# A nanobody against a Verrucomicrobiota glycoside hydrolase

The target is a glycoside hydrolase from a Verrucomicrobiota bacterium.

Target sequence: MKKNITRETNQQSAAGDQLLTSPVRFEFESATAKAVGVAGTFNEWDPSVAGMHPDGEGRWVRELILPPGTYEYRFVVDGEWADDPRAIESTENPFGGRNAVLKVAAPTCDR

Starting nanobody, numbered sequentially along its chain: QVQLVESGGGLVQTGGSLRLSCAASGRYFRIFSMGWFRQAPGKEREFVSSISALDGSTFYANSVKGRFTISRDNAKNTVYLQMNSLKAEDTAVYYCAADPRLTEPIISEEDVDYWGQGTQVTVSS

Co-folded model of the target and the binder:
Amino acid sequence: MKKNITRETNQQSAAGDQLLTSPVRFEFESATAKAVGVAGTFNEWDPSVAGMHPDGEGRWVRELILPPGTYEYRFVVDGEWADDPRAIESTENPFGGRNAVLKVAAPTCDR
Amino acid sequence: QVQLVESGGGLVQTGGSLRLSCAASGRYFRIFSMGWFRQAPGKEREFVSSISALDGSTFYANSVKGRFTISRDNAKNTVYLQMNSLKAEDTAVYYCAADPRLTEPIISEEDVDYWGQGTQVTVSS
């Protein structure tokens, strides 16, 4: 998908604000999960700071401000690591699963 | 690809102290519950202690409770076992153990996905 690549990015070139990052939205669908989190390279794979919020529709959501770069992540669902089934790009991990790959582009003026 | 490397073993007198370290290579240290097992000559490998990845809860075998303390330093990708009041019965090869489950404590060998090579601890009078 294009939410982190196709940006109607306003150039927010106010004085002193040289680099803008768009929020990244993580979503996980489960009607039965009691707790969901997202952990990855952006938080050193730390599951304890990873909580996501239920939106009342069987979805769990979290927005993070991430600098431009390439990140890897998985979900933590009721205390168990889980792949993102909707990941467009992923790589194998040493645990028999896959890390989702997320690329956050730098803001551009050619939107 | 997790590699576990133990260090800090050696010869120590009864009543003495020793601190074992286990350094984990790779970028996944935070996902692992970590633990220590030991194997004395002629015996099966037995659980010593573990620490949970999720909340830092610690678990100890009854034979070491009050004498050993497990801890982890996430900045150094290292888990430690502080062993105090050592006894001859603590003589063993000590193994670092890792498992990516978050809610299940490491308390037996079947909980362990990755093992270190081991470090010898010898307690003498």
């Amino acid at each position: 998908m294009k939410k982190n690549i196709t940006r109607e990015t306003n150039q927010q070139s106010a004085a002193g604000d040289q680099l803008l990052t768009s929020p990244v939205r993580f979503e996980f669908e489960s009607a039965t999960a009691k707790a969901v989190g997202v952990a990855g390279t952006f938080n050193e794979w730390d599951p304890s700071v990873a909580g996501m919020h239920p939106d009342g529709e069987g979805r769990w959501v979290r927005e993070l401000i991430l600098p431009p770069g390439t990140y890897e992540y998985r979900f933590v669902v009721d205390g168990e690591w889980a792949d993102d089934p909707r990941a467009i790009e992923s790589t194998e991990n040493p645990f028999g699963g896959r890390n989702a790959v997320l690329k956050v582009a730098a803001p551009t003026c050619d939107r | 690809q997790v590699q576990l490397v133990e260090s800090g073993g050696g010869l120590v007198q009864t009543g003495g102290s020793l601190r074992l370290s286990c350094a984990a290579s790779g970028r996944y240290f935070r996902i692992f519950s970590m633990g220590w097992f030991r194997q004395a000559p002629g015996k099966e490998r037995e659980f010593v202690s573990s620490i949970s990845a999720l909340d830092g809860s610690t678990f100890y075998a009854n034979s070491v409770k009050g004498r050993f303390t497990i801890s982890r330093d996430n900045a150094k990708n290292t888990v430690y076992l502080q062993m105090n009041s050592l006894k001859a019965e603590d003589t063993a090869v000590y193994y670092c153990a890792a498992d990516p489950r978050l809610t299940e404590p490491i308390i037996s060998e079947e909980d362990v996905d990755y093992w270190g090579q081991g470090t010898q601890v010898t307690v003498s009078s």

Every structure and effect described here is a computed prediction, with nothing measured in the lab.

## CDR3 and the surface around target G79

Step 1 makes the change T103N in the binder's CDR3, and predicted affinity rises. The threonine simply rests against target G79. Asparagine keeps that contact, adds a hydrogen bond between its backbone and that of G79, and both touches and hydrogen-bonds to target E80. These added polar links probably account for the gain. This design becomes the reference, the best so far, on which further changes are made and judged.

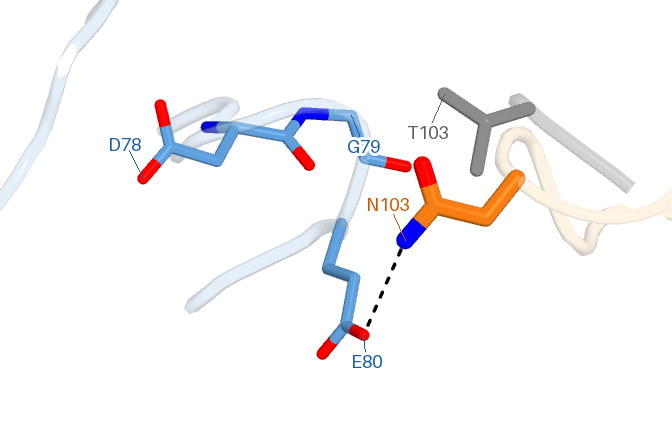
T103N beside target D78, G79 and E80, with the old side chain in gray, the new one in orange and target residues in blue. Only one of the repeated predictions is pictured each time, with dashes for its possible hydrogen bonds; the description keeps to bonds found in a majority of the models.

Step 2, L102V at the adjacent CDR3 position, is predicted to be strongly deleterious. Leucine lies against target P47, V76, G79 and W81, a largely nonpolar patch. With valine, the binder has no reliable placement on the target, so there are no new contacts to read. Valine is shorter and branches next to the backbone, and it may be unable to span the patch.

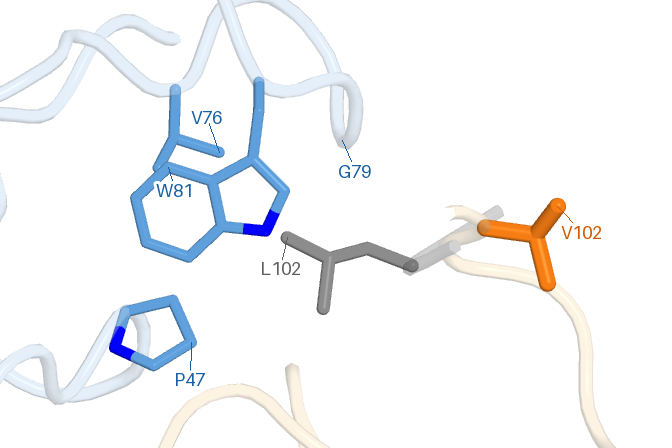
L102V overlaid on the earlier design's pose, with target P47, V76, G79 and W81.

## CDR1 and its neighboring loops

With R27V in CDR1, step 3 sees predicted affinity fall sharply. Binder R27 forms a salt bridge with E72, on a strand of the target. Valine has neither the charge nor the reach for that pairing, which plausibly explains why the variant finds no convincing binding position.

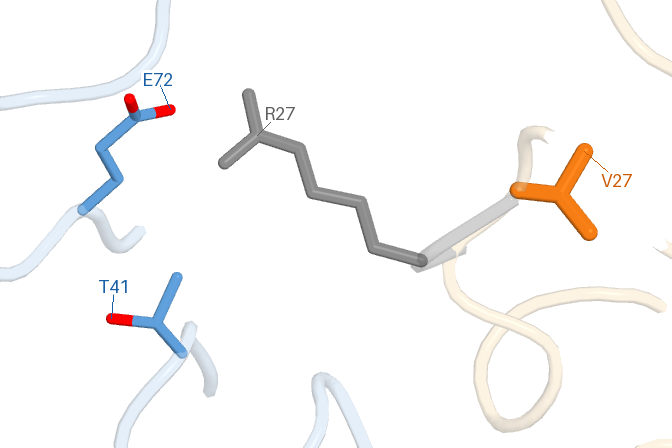
R27V placed on the earlier design's pose, near target T41 and E72.

Step 4 brings L54F to CDR2, and the change is predicted to be highly deleterious. Binder L54 only grazes target P47, S48 and G79, yet with phenylalanine the whole complex becomes uncertain. Such faint contacts do not explain so large a loss, although a rigid ring may be hard to accommodate at this edge.

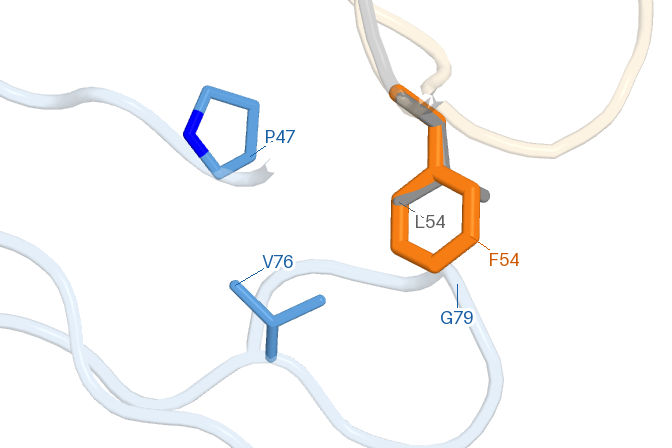
L54F with target P47, V76 and G79.

Step 5 combines R30P+L54G, and predicted affinity falls steeply. In the reference, R30 of CDR1 lies along target E44 and D46 and forms salt bridges with both. Proline removes that charge and restricts the backbone, while glycine removes the light touch of binder L54. No dependable complex emerges, and the loss cannot be divided between the two changes.

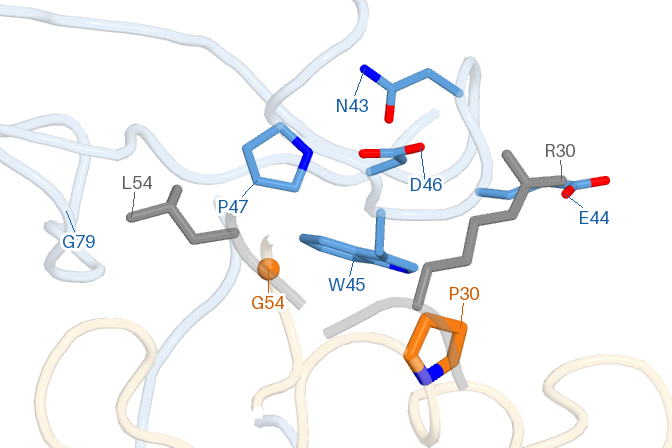
R30P+L54G with target E44, W45, D46, P47 and G79.

In step 6, Y28W+L102F is predicted to be severely deleterious. Y28 of CDR1 nestles against target W45, P94 and F95 and hydrogen-bonds to target N99, while binder L102 covers the nonpolar patch. Both replacements are larger, and tryptophan lacks the tyrosine hydroxyl. Crowding at either site is possible, but the variant's placement is too uncertain to show it.

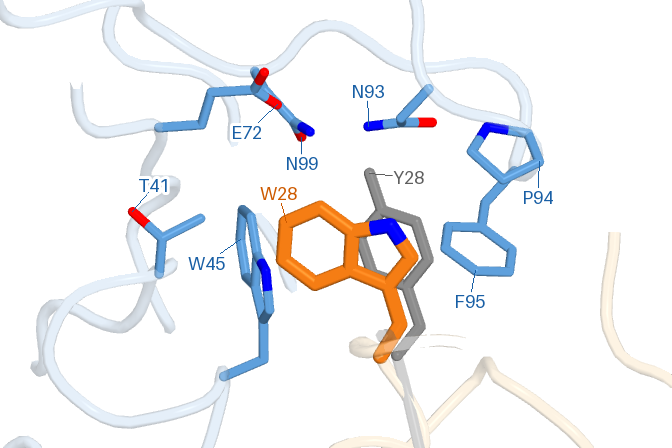
Y28W overlaid on the earlier design's pose, among target W45, P94, F95 and N99.

## Around target W45, P47 and W81

Step 7 introduces L102P alone, and predicted affinity falls. The binder shifts on the target, so that proline meets target W45, R74 and W81, whereas leucine meets P47, V76, G79 and W81. The effects spread: binder R30 loses its salt bridge to target E44, and binder N103 loses its backbone hydrogen bond to target G79. Proline's constrained backbone may reshape CDR3 enough to disturb contacts in CDR1 as well.

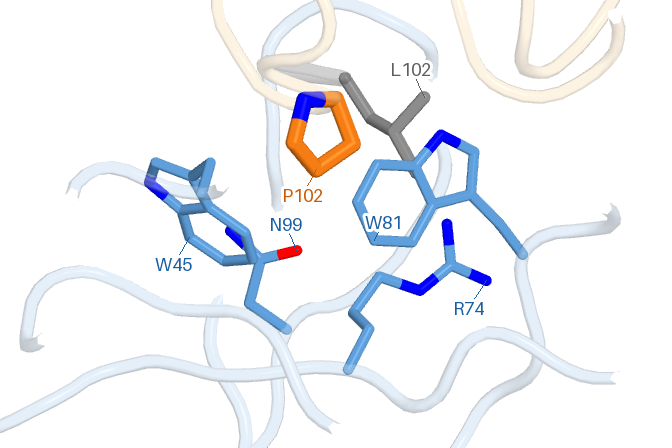
L102P with the old binder laid onto the new pose, showing target W45, R74, W81 and N99.

Step 8, R30P+I31A in CDR1, is predicted to be deleterious. Proline still touches target D46, but the salt bridges to E44 and D46 are gone. Binder I31 contacts target W45, W81 and F95, of which the smaller alanine reaches only W81. Either loss could matter. Since a defined complex survives R30P here, L54G may well contribute to the larger fall in step 5.

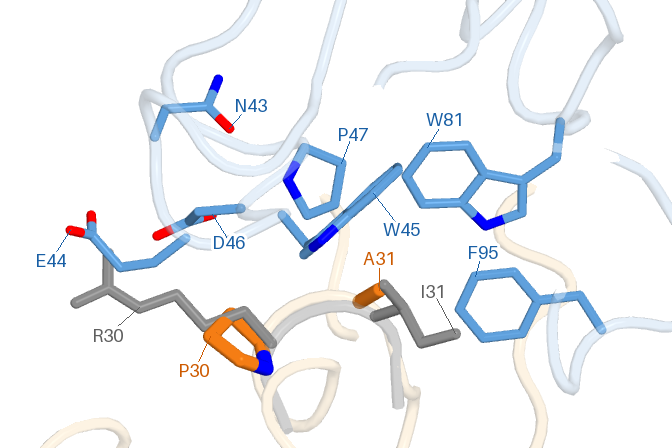
R30P+I31A with target E44, W45, D46, W81 and F95.

When step 9 pairs Y28V+N103K, predicted affinity falls a long way. Valine cannot reproduce the broad ring of binder Y28 or offer a hydroxyl to target N99. Lysine might seem a natural partner for target E80, but it replaces an asparagine already hydrogen-bonded there. No trustworthy arrangement results, and neither change can be judged alone.

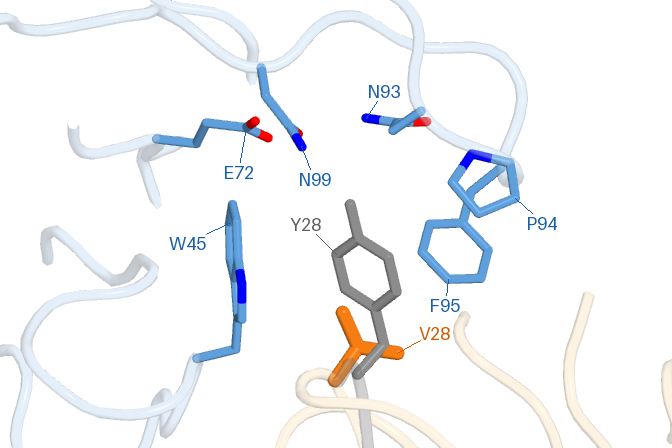
Y28V set on the earlier design's pose, with target W45, P94, F95 and N99.

Step 10 is A53I in CDR2, which is predicted to be strongly deleterious. The binder's alanine just brushes target P47 and S48, and with isoleucine the binding position is unresolved. There is little contact to lose, so the likelier problem is finding room for a larger, branched side chain.

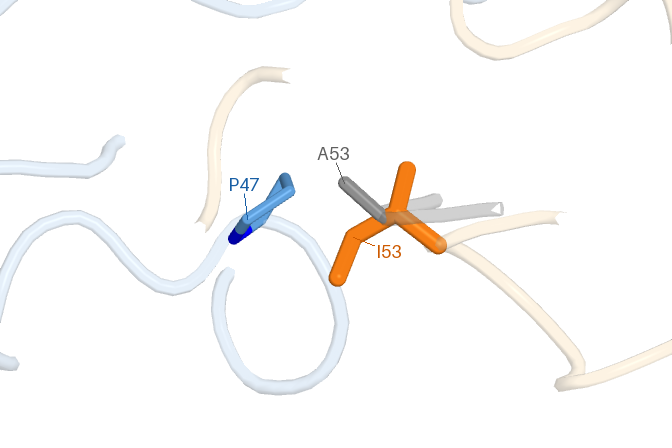
A53I next to target P47.

Step 11 returns to CDR3 with L102Q, and predicted affinity falls sharply. Glutamine is long enough to replace leucine, but it would bring a polar amide against target P47, V76 and W81. Burying an amide without hydrogen-bond partners is costly, a reasonable explanation for the lack of a well-defined complex.

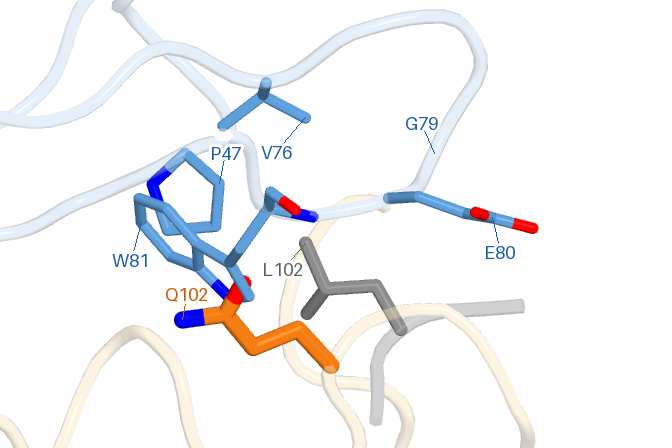
L102Q overlaid on the earlier design's pose, with target P47, V76, G79 and W81.

The pair in step 12, R30Y+L102S, is predicted to be highly deleterious. Tyrosine cannot form the arginine's salt bridges with target E44 and D46, and serine offers little to the nonpolar patch that leucine covers. The binder cannot be placed reliably, and either change might be enough to cause that.

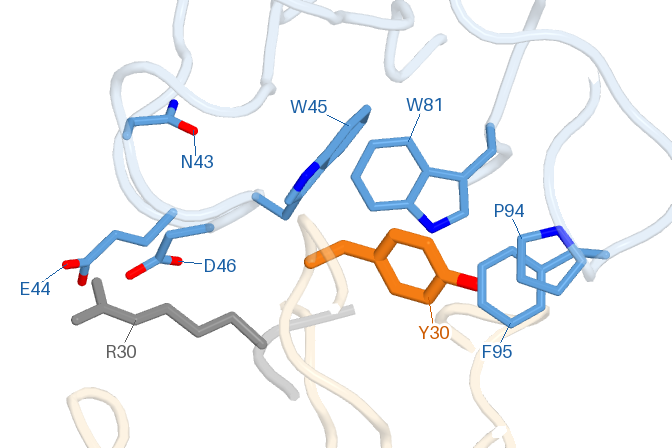
R30Y placed on the earlier design's pose, near target E44, W45 and D46.

Step 13 makes A53F, and predicted affinity falls steeply. Alanine's glancing contact with target P47 and S48 gives way to an uncertain complex. A branched chain and an aromatic ring now fare alike at this CDR2 position, which suggests that their shared bulk is the difficulty.

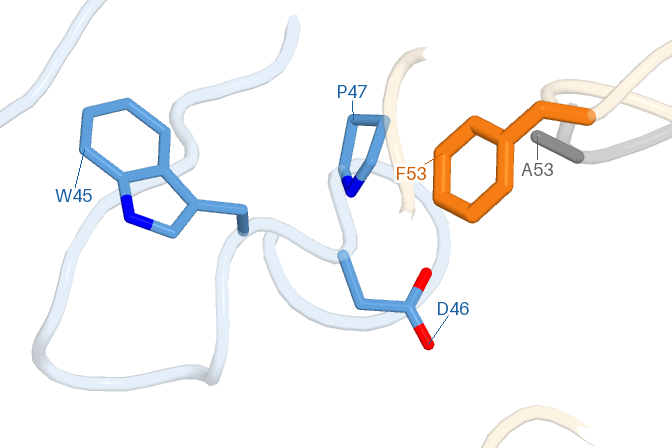
A53F beside target W45, D46 and P47.

## The target's aromatic surface and its edges

In step 14, Y28D+N103P is predicted to be severely deleterious. Aspartate would put a small, charged group where the binder's tyrosine meets target W45, P94 and F95. Proline lacks both the side-chain amide and the backbone NH of asparagine, which could disrupt bonding to target G79 and E80. With no credible structure, both explanations remain conjecture. The reference still carries only T103N.

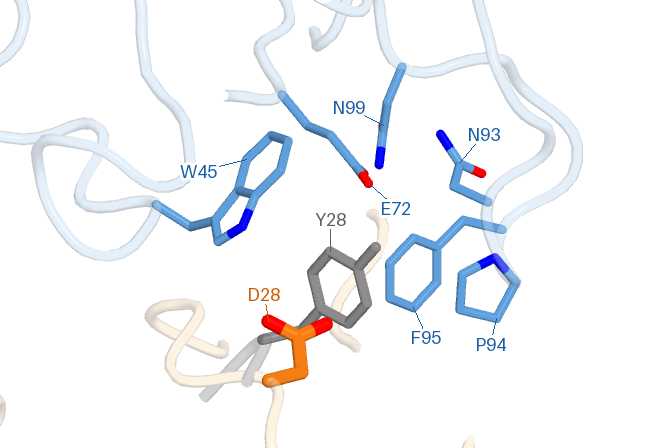
Y28D set on the earlier design's pose, among target W45, P94, F95 and N99.

Step 15 makes I31Y in CDR1, and predicted affinity rises greatly. Tyrosine keeps the isoleucine's contacts with target W45, W81 and F95, and it adds a hydrogen bond to target R74 and a backbone hydrogen bond to W81. The residue appears to suit this site in two ways, with a ring for the aromatic surroundings and a hydroxyl for a polar partner. I31Y joins T103N in the reference.

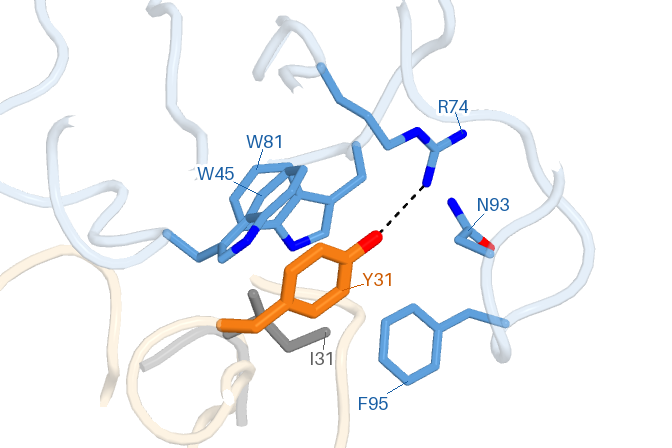
I31Y among target W45, R74, W81, N93 and F95.

Step 16, L102W, is predicted to be strongly deleterious. In the updated reference, binder L102 sits against target P47, G79 and W81 and shares a backbone-to-backbone hydrogen bond with G79. Tryptophan leaves the binder without a settled position. Since smaller residues also do poorly here, the site seems to select for leucine's shape as well as its nonpolar character.

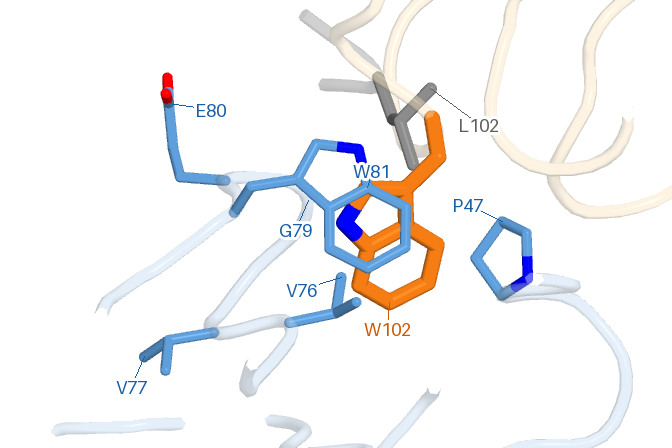
L102W overlaid on the earlier design's pose, with target P47, V76, G79 and W81.

Step 17 applies F32L+S33N to CDR1, and the pair is predicted to be beneficial. Binder residue 32 touches target F95 before and after, and residue 33 has no consistent target contact in either form. The gains appear elsewhere. Binder Y31 adds a backbone-to-backbone hydrogen bond with target W45, binder P100 meets target F95, and binder L102 regains target V76. A subtle resettling of the loops could explain this, though neither change can take the credit alone. Both enter the reference.

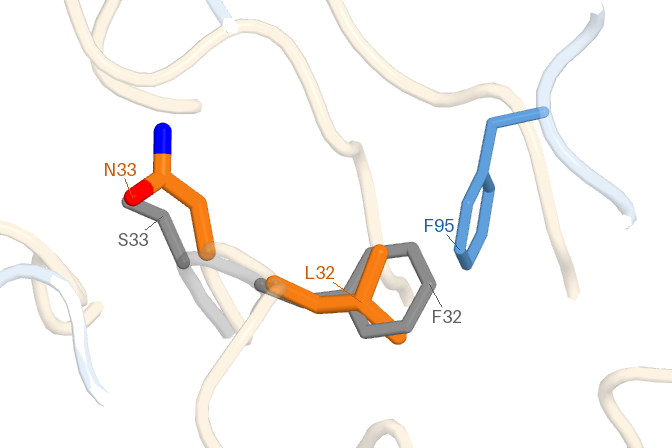
F32L+S33N with target F95.

Step 18, V112A in CDR3, is predicted to be neutral. Neither side chain makes lasting contact with the target. The hydrogen bond from binder N103 to target E80 disappears without an evident cost, so that bond may not be essential in this setting. The reference keeps V112.

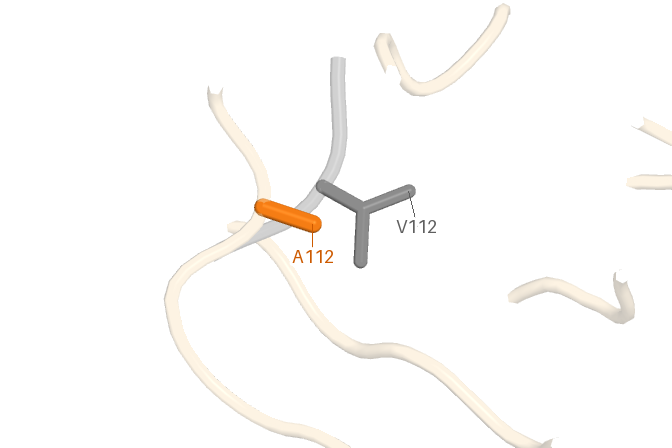
V112A, with no target residue near enough to be drawn.

With L54Q+L102M in step 19, predicted affinity falls sharply. Binder L54 now rests on target P47, and binder L102 contacts target P47, V76, G79 and W81. Glutamine makes the first position polar, while methionine keeps the second nonpolar but trades a branched shape for a flexible chain. The resulting complex is too uncertain to interpret, and the effect of each change is unknown. Both leucines stay.

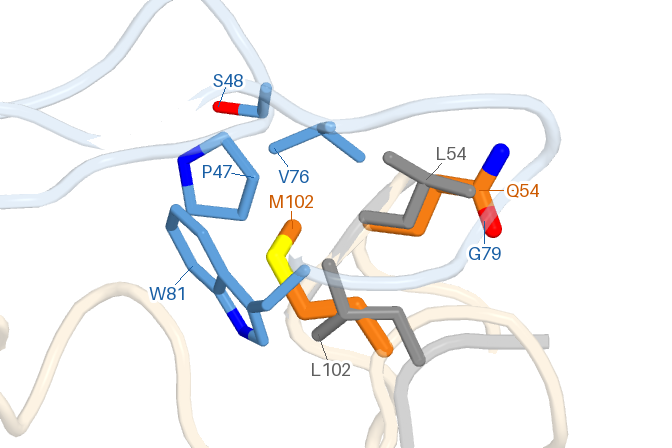
L54Q+L102M placed on the earlier design's pose, with target P47, S48, V76, G79 and W81.

## The whole interface

The best design is the reference from step 17, carrying I31Y+F32L+S33N+T103N. Its predicted affinity is far above that of the starting nanobody, and its interface is modelled with confidence.

Final sequence: QVQLVESGGGLVQTGGSLRLSCAASGRYFRYLNMGWFRQAPGKEREFVSSISALDGSTFYANSVKGRFTISRDNAKNTVYLQMNSLKAEDTAVYYCAADPRLNEPIISEEDVDYWGQGTQVTVSS

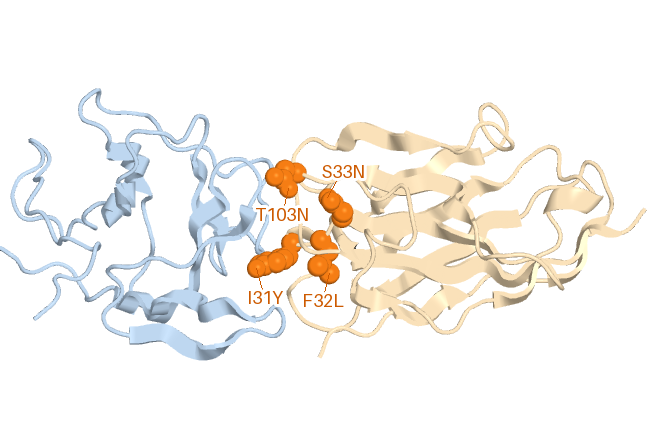
The whole final complex, with the target in pale blue, the binder in pale orange and the side chains that differ from the start as orange spheres.

The predictions favor a binder that covers the target's W45, W81 and F95 using CDR1 and CDR3, with polar links around them. In CDR1, that means tyrosines at 28 and 31, which combine ring contacts with hydrogen bonds to target N99 and R74, respectively. It also means arginines at 27 and 30, facing target E72 and D46. The evidence is most direct for binder positions 27 and 31, because 28 and 30 change only alongside other residues. Binder L32 and N33 are favored as a pair.

In CDR3, the predictions favor leucine at 102 over every replacement tried, and asparagine at 103 for hydrogen bonding to target G79 and E80. Binder P100 and Y114 add contacts with target F95 and hydrogen bonds to target W81 and P94, respectively, although neither position is tested.

The changes to avoid, by these predictions, are added bulk at binder positions 53 and 54, loss of the CDR1 arginines or of Y28, and any departure from leucine's size, shape or nonpolar character at 102.